# Mutating a minibinder against a Mytilus protein

The target was the farnesoic acid O-methyl transferase domain-containing protein from Mytilus, possibly just one domain of it.

Target sequence: MTSLSCICIMLFKILLRINGLPLEFTITHPEDKLISTEGVSLSHVNFLQFDAKGYKDVTMSFHDAQFHIIIGGWGNTKSTLYIGELVYPPDDEYNGSLLSSSEYKQFWMSWNSFQVYVGLGNVRGNGVILYGEPQCPIKVIDATFGSNFGETLDYRVNQAG

Starting minibinder: MEEKYLMKPYEDENGDEYMILLPLDDDELYVVDMDTDEIVNTVDADRDFFYNLTDEDLKELVK

All structures and effects on binding here were computed, not measured, and reflect how a structure prediction model judged each interface.

## Design 1: Y5F/E28K

In the binder's first strand, Tyr5 packed against target Tyr88 and shared a backbone hydrogen bond with it. Binder Glu28, in the third strand, had no lasting target contact.

Y5F/E28K was predicted to leave the binder about as potent as the starting design, which was retained. Phe5 preserved both interactions, suggesting that the hydroxyl was dispensable, and Lys28 did not engage the target.

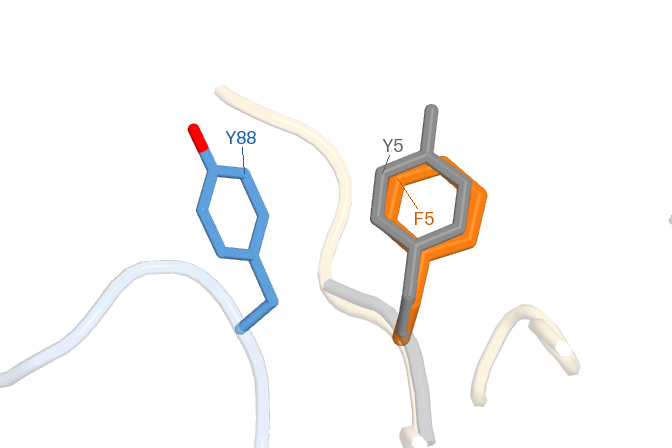
Y5F beside target Tyr88, with the old side chain in gray, the new one in orange and target residues in blue. In every panel, a dashed line is a polar contact in that particular model; the discussion ignores those that don't recur across predictions.

## Design 2: D37Y

Asp37, in a binder loop, made no steady contact with the target.

The D37Y variant showed improved predicted binding and became the best design so far. Tyr37 packed against target Trp74. Its large ring probably covered indole surface that a short, charged aspartate could not.

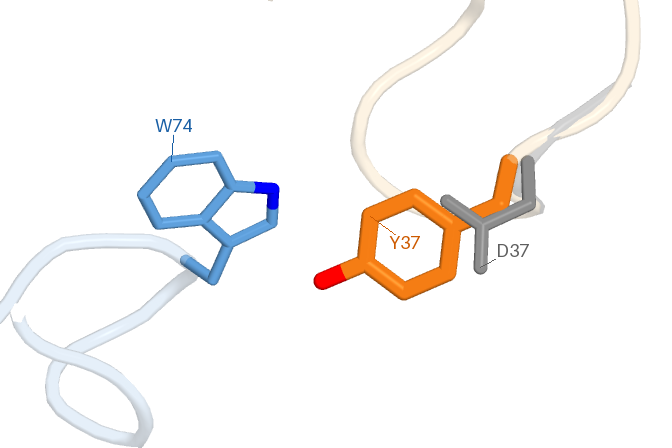
D37Y with target Trp74.

## Design 3: K4A/L24R

The binder's loop residues Lys4 and Leu24 both rested against target Val87.

In the K4A/L24R variant, predicted recognition of the target was far poorer than in the best design so far. The model could not place the binder reliably. Shortening one side chain and charging the other may have stripped nonpolar cover from Val87, though either mutation could have been responsible.

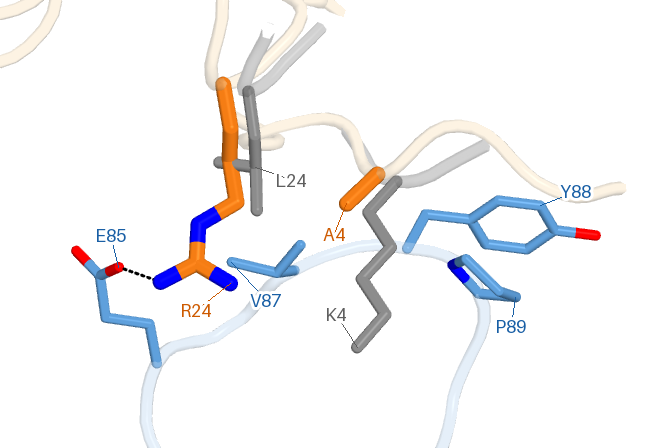
K4A/L24R with target Glu85, Val87, Tyr88 and Pro89.

## Design 4: K4I/E17Q

Binder Lys4 touched target Val87. In the binder's second strand, Glu17 formed a salt bridge with target Lys56 and packed on Phe149, while lying near the like charge of Glu151.

The K4I/E17Q variant's predicted affinity sank far below that of the best design so far. No dependable bound structure emerged. Glutamine cannot form a salt bridge, and isoleucine is branched and shorter than lysine, so both mutations were suspects.

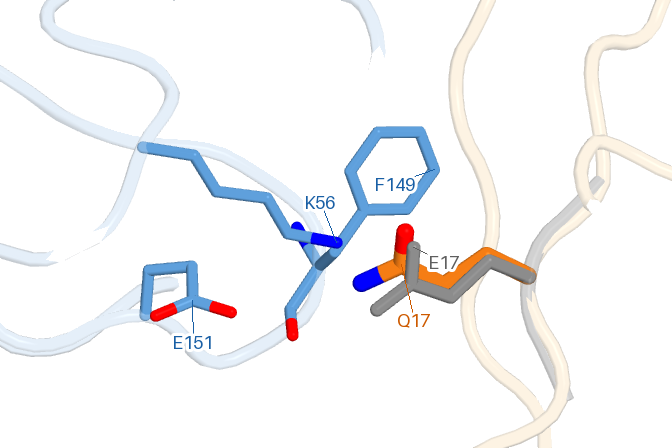
E17Q, with the variant laid onto the earlier design's pose, near target Lys56, Phe149 and Glu151.

## Design 5: M7R/E11R

Both positions lay in the binder's first strand. Met7 nestled against target Tyr82, Leu86 and Tyr88, with a backbone hydrogen bond to Leu86, while Glu11 touched target Phe149.

Predicted binding after M7R/E11R was much weaker. The binder's position became uncertain. Burying a charge in the hydrophobic site around Met7 would be costly, although the arginine at position 11 may also have contributed.

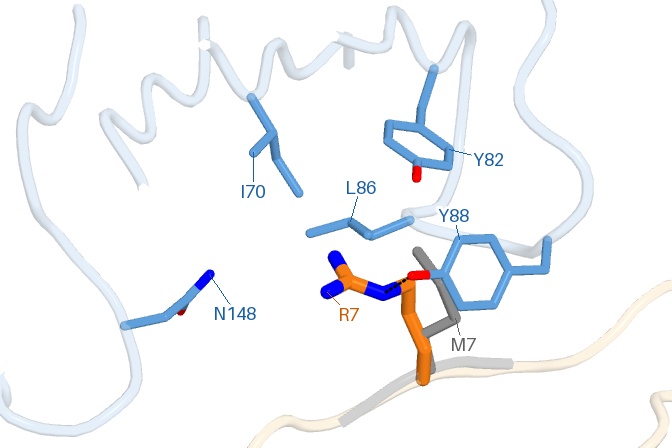
M7R with target Ile70, Tyr82, Leu86, Tyr88 and Asn148.

## Design 6: K4R

This design changed only binder Lys4, the loop residue lying against target Val87.

In the model, K4R appeared to be neutral, and it was not adopted. Arg4 packed on Val87 as well. Both residues carry a positive charge on a long aliphatic stem, which probably made them interchangeable here.

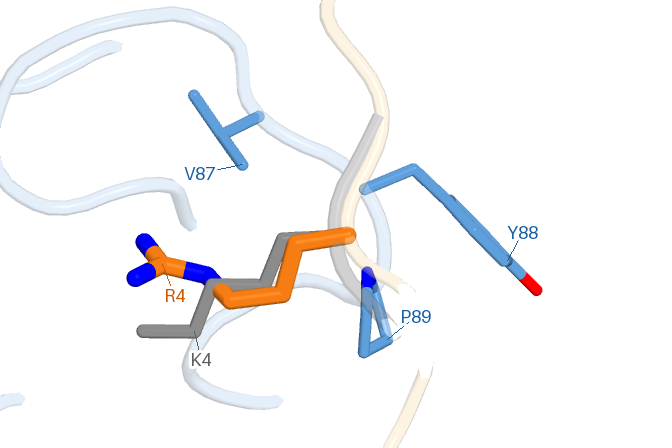
K4R with target Val87, Tyr88 and Pro89.

## Design 7: L6I

Leu6, in the binder's first strand, only grazed target Glu85, Leu86 and Val87.

L6I was predicted to render the binder less potent than the best design so far. Ile6 still brushed Leu86 and Val87, but no longer Glu85. Branching next to the backbone may have fitted poorly, though such faint contacts offered little explanation.

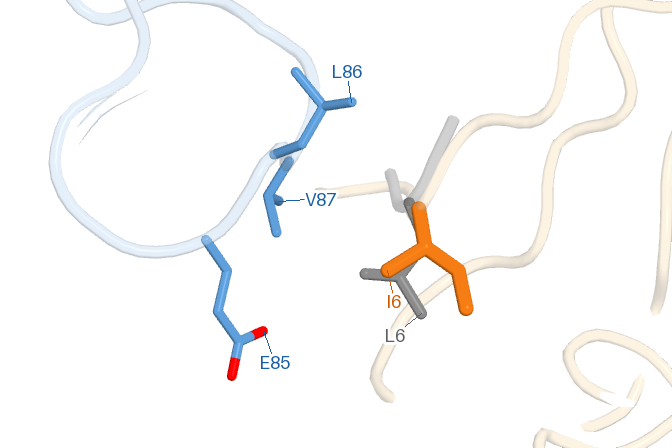
L6I with target Glu85, Leu86 and Val87.

## Design 8: E3L/K4V

Near the binder's N-terminus, Glu3 lightly touched target Tyr88 and Pro89, and Lys4 leaned on Val87.

The E3L/K4V variant showed sharply reduced predicted binding. The model found no convincing arrangement of the complex. Every replacement of Lys4 with a shorter, nonpolar residue had now fared badly, hinting that length or charge mattered, but each had come with another mutation.

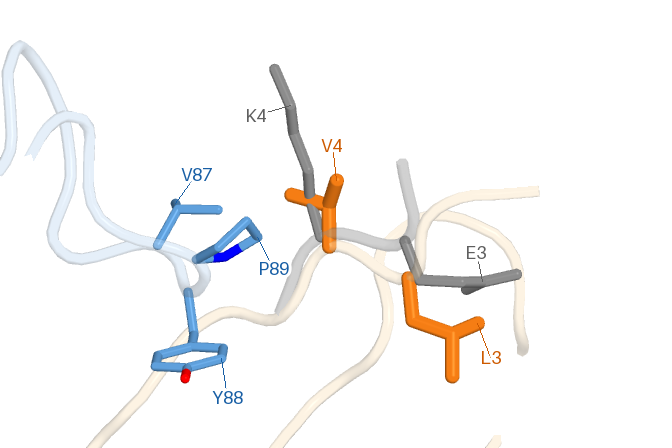
E3L/K4V with target Val87, Tyr88 and Pro89.

## Design 9: P9F

Pro9, in the binder's first strand, packed against target Asn148 and Phe149.

In the P9F variant, predicted recognition of the target improved, making this the best design so far, with Tyr37 carried along. Phe9 kept those contacts and reached target Ile70, although binder Leu24 lost its packing on Val87. The ring probably filled hydrophobic space that proline had left empty. Restoring a backbone NH may also have suited the strand.

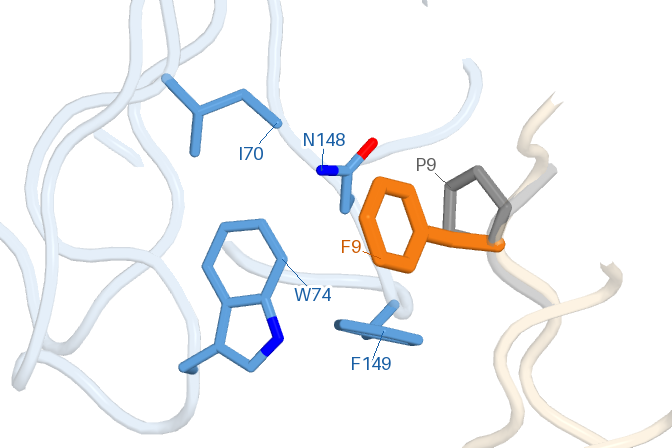
P9F with target Ile70, Trp74, Asn148 and Phe149.

## Design 10: N14D

Asn14 sat in a binder loop without any persistent target contact.

The N14D variant's predicted affinity stayed level with that of the best design so far, so Asn14 remained. Asp14 also made no steady contact, and its charge was presumably too remote to matter.

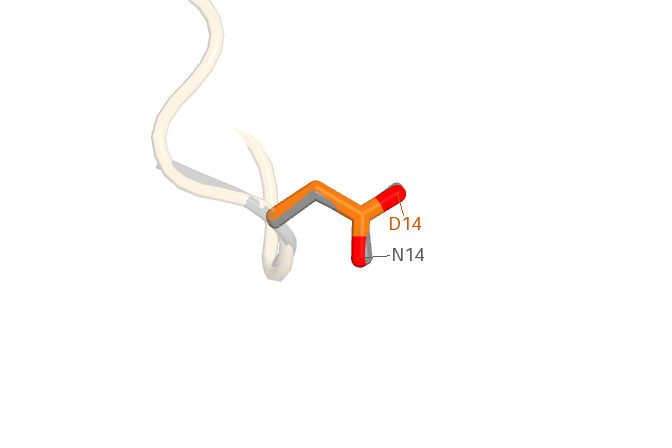
N14D, with no target residue close enough to be drawn.

## Design 11: E3P/E11I

The binder's loop residue Glu3 skimmed target Tyr88 and Pro89, while its strand residue Glu11 lay against Phe149.

Predicted binding after E3P/E11I was stronger, and both mutations joined Phe9 and Tyr37 in the best design so far. Pro3 and Ile11 touched the same residues as their predecessors. Isoleucine suits both a strand and an aromatic neighbor, while proline may have stiffened the loop. Neither was tested alone, so the credit could not be divided.

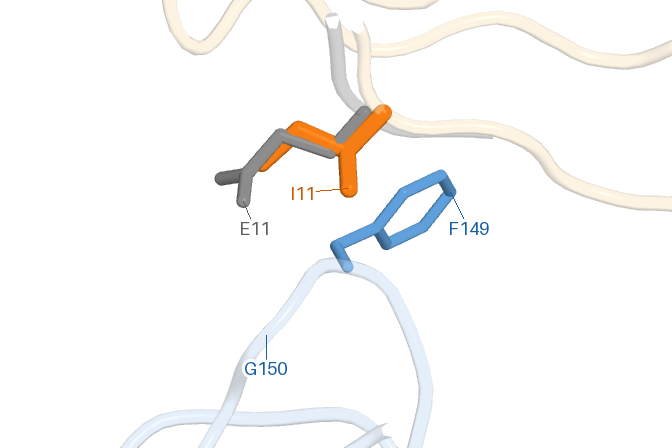
E11I with target Phe149 and Gly150.

## Design 12: F9A

By now, binder Phe9 contacted target Trp74 as well as Ile70, Asn148 and Phe149.

In the prediction, F9A appeared to compromise binding. Ala9 reached only Asn148 and Phe149. Binder Tyr5 also lost its packing on target Tyr88, and Met34 on Trp74, although Leu24 regained Val87. Like proline, alanine was probably too small to fill this site.

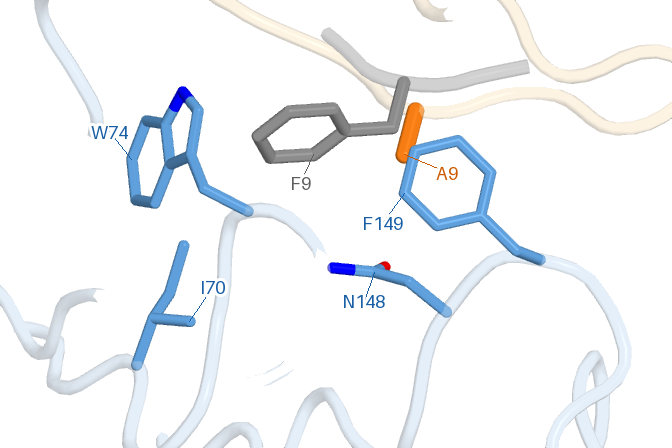
F9A with target Ile70, Trp74, Asn148 and Phe149.

## Design 13: Y5Q/I11H

In the binder's first strand, Tyr5 engaged target Tyr88 through both ring and backbone, and Ile11 packed on Phe149.

Y5Q/I11H was expected to render the binder far less potent than the best design so far. Gln5 kept the backbone hydrogen bond but lost the packing, while His11 still touched Phe149. More polar side chains probably suited these aromatic partners poorly, though their separate effects were unknown.

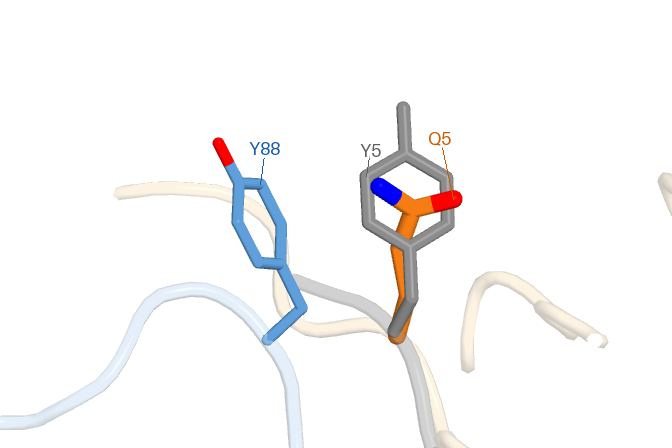
Y5Q with target Tyr88.

## Design 14: E2M/E17N

Glu2, in the binder's N-terminal loop, made only glancing contact with target Pro89. Binder Glu17 paired with target Lys56 and lay against Phe149.

The E2M/E17N variant showed greatly reduced predicted binding. No trustworthy complex was obtained. Asparagine is shorter than glutamate and uncharged, so losing the salt bridge was a plausible cause, but Met2 could not be ruled out.

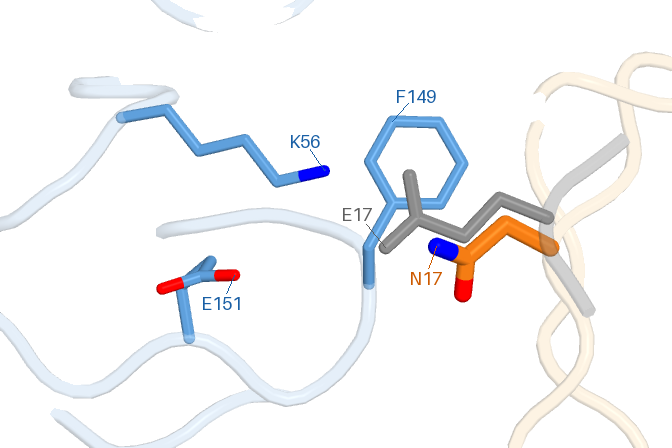
E17N with target Lys56, Phe149 and Glu151.

## Design 15: E2K/E17Q

The same binder residues were mutated: Glu2, at the edge of target Pro89, and Glu17, the partner of target Lys56.

In the E2K/E17Q variant, predicted recognition was poorer than in the best design so far. Lys2 had no steady contact. Gln17 still packed on Phe149 and hydrogen-bonded to Lys56, probably an incomplete substitute for the salt bridge, though Lys2 may have shared the blame.

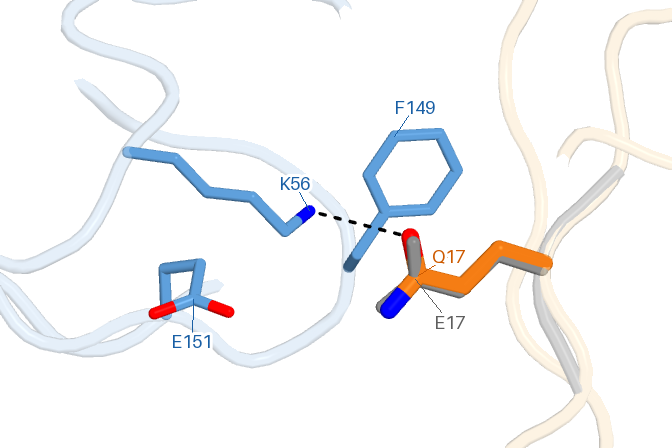
E17Q with target Lys56, Phe149 and Glu151.

## Design 16: E17S

Here binder Glu17, situated among target Lys56, Phe149 and Glu151, was changed alone.

The E17S variant's predicted affinity fell below that of the best design so far. Ser17 retained contact with Phe149 but not Lys56, and binder Phe9 and Met34 both lost their packing on target Trp74. The salt bridge was apparently worth more than any relief from repulsion by Glu151.

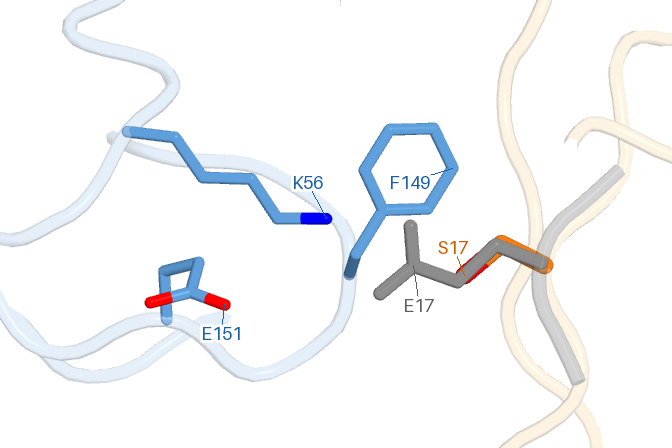
E17S with target Lys56, Phe149 and Glu151.

## Design 17: L6F

Binder Leu6 lay just within reach of target Glu85, Leu86 and Val87.

Predicted binding after L6F was about the same, and Leu6 was kept. Phe6 packed on Glu85 and Val87, and binder Leu24 returned to Val87, but Tyr51 in the binder's helix lost its packing on Glu85. The gains and the loss may have canceled.

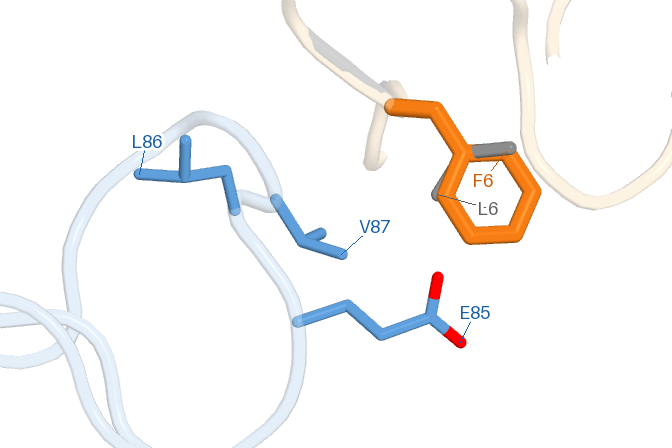
L6F with target Glu85, Leu86 and Val87.

## Design 18: E17R

This mutation reversed the charge of binder Glu17, which bridged to target Lys56 and sat near Glu151.

By the model's estimate, E17R appeared to compromise binding severely. Arg17 still touched Phe149 but brought a positive charge close to Lys56, and binder Met34 lost contact with Phe149. Turning attraction into repulsion probably explained why arginine fared worse than serine.

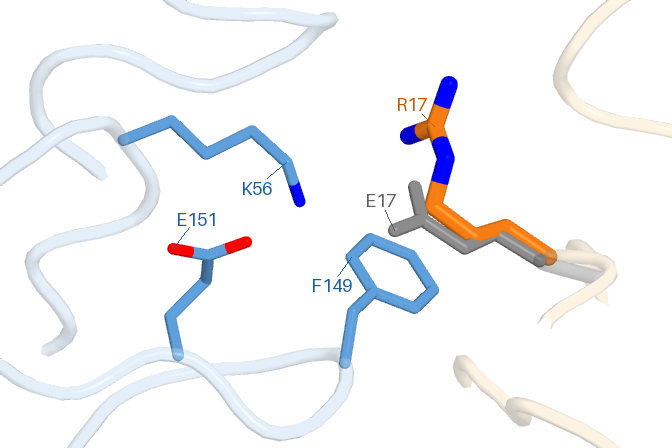
E17R with target Lys56, Phe149 and Glu151.

## Design 19: Y5A/L6Y

Binder Tyr5 packed on and hydrogen-bonded to target Tyr88, while neighboring Leu6 loosely bordered Glu85, Leu86 and Val87.

Y5A/L6Y was predicted to leave the binder less potent than the best design so far. Ala5 kept only the backbone hydrogen bond, and Tyr6 packed on Val87. Binder Leu21 now touched Tyr88 and Arg47 formed a salt bridge with Glu85, but Phe9 lost its packing on Trp74, as did Tyr51 on Glu85. The missing ring at position 5 was a likely, though unisolated, cause.

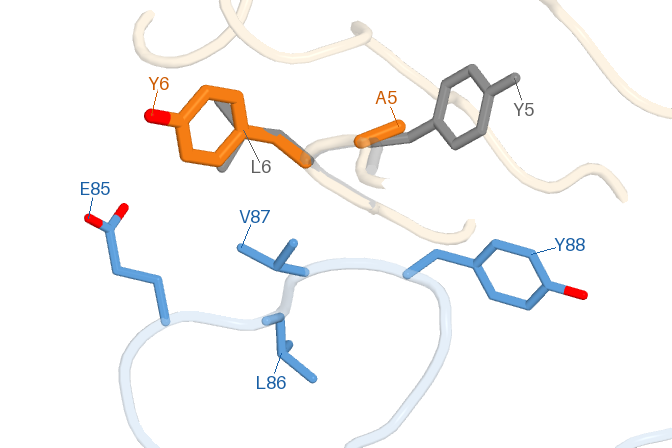
Y5A/L6Y with target Glu85, Leu86, Val87 and Tyr88.

## The final design

The best overall was design 11, carrying E3P/P9F/E11I/D37Y. It was predicted to bind far better than the starting design, through a confidently modelled interface.

Final sequence: MEPKYLMKFYIDENGDEYMILLPLDDDELYVVDMDTYEIVNTVDADRDFFYNLTDEDLKELVK

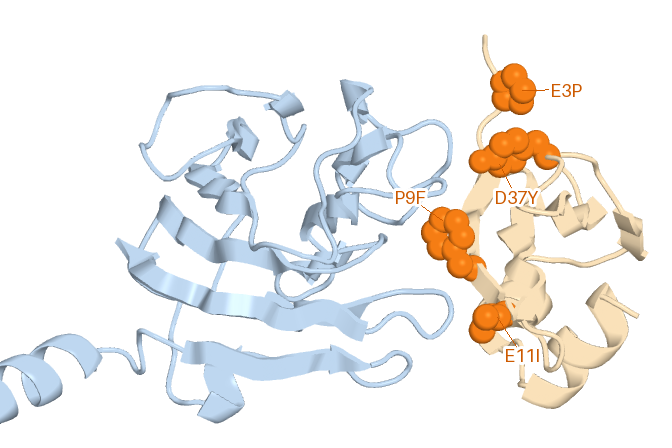
The final complex, with the target in pale blue, the binder in pale orange and side chains that differ from the start as orange spheres.

## What this target wants from a binder

The predictions favored a binder strand with backbone hydrogen bonds to target Leu86 and Tyr88. Along it, they favored an aromatic ring at position 5 against Tyr88, and nonpolar Met7 among Tyr82, Leu86 and Tyr88. A long, positive lysine or arginine at position 4 suited Val87, although the evidence against alternatives at positions 4, 5 and 7 came from paired mutations.

The clearest predicted gains came from aromatic side chains: binder Phe9 among target Ile70, Trp74, Asn148 and Phe149, and binder Tyr37 on Trp74. Ile11, against Phe149, was favored together with Pro3. Glutamate was preferred at position 17, opposite target Lys56. Binder Met34, on Trp74 and Phe149, and Tyr51, hydrogen-bonded to Glu85, completed the interface but were never varied.

The predictions argued against a small residue at position 9, isoleucine at 6, and removing or especially reversing the charge at 17. More tentatively, they disfavored short nonpolar residues at 4, losing the ring at 5, and arginine at 7, 11 or 24.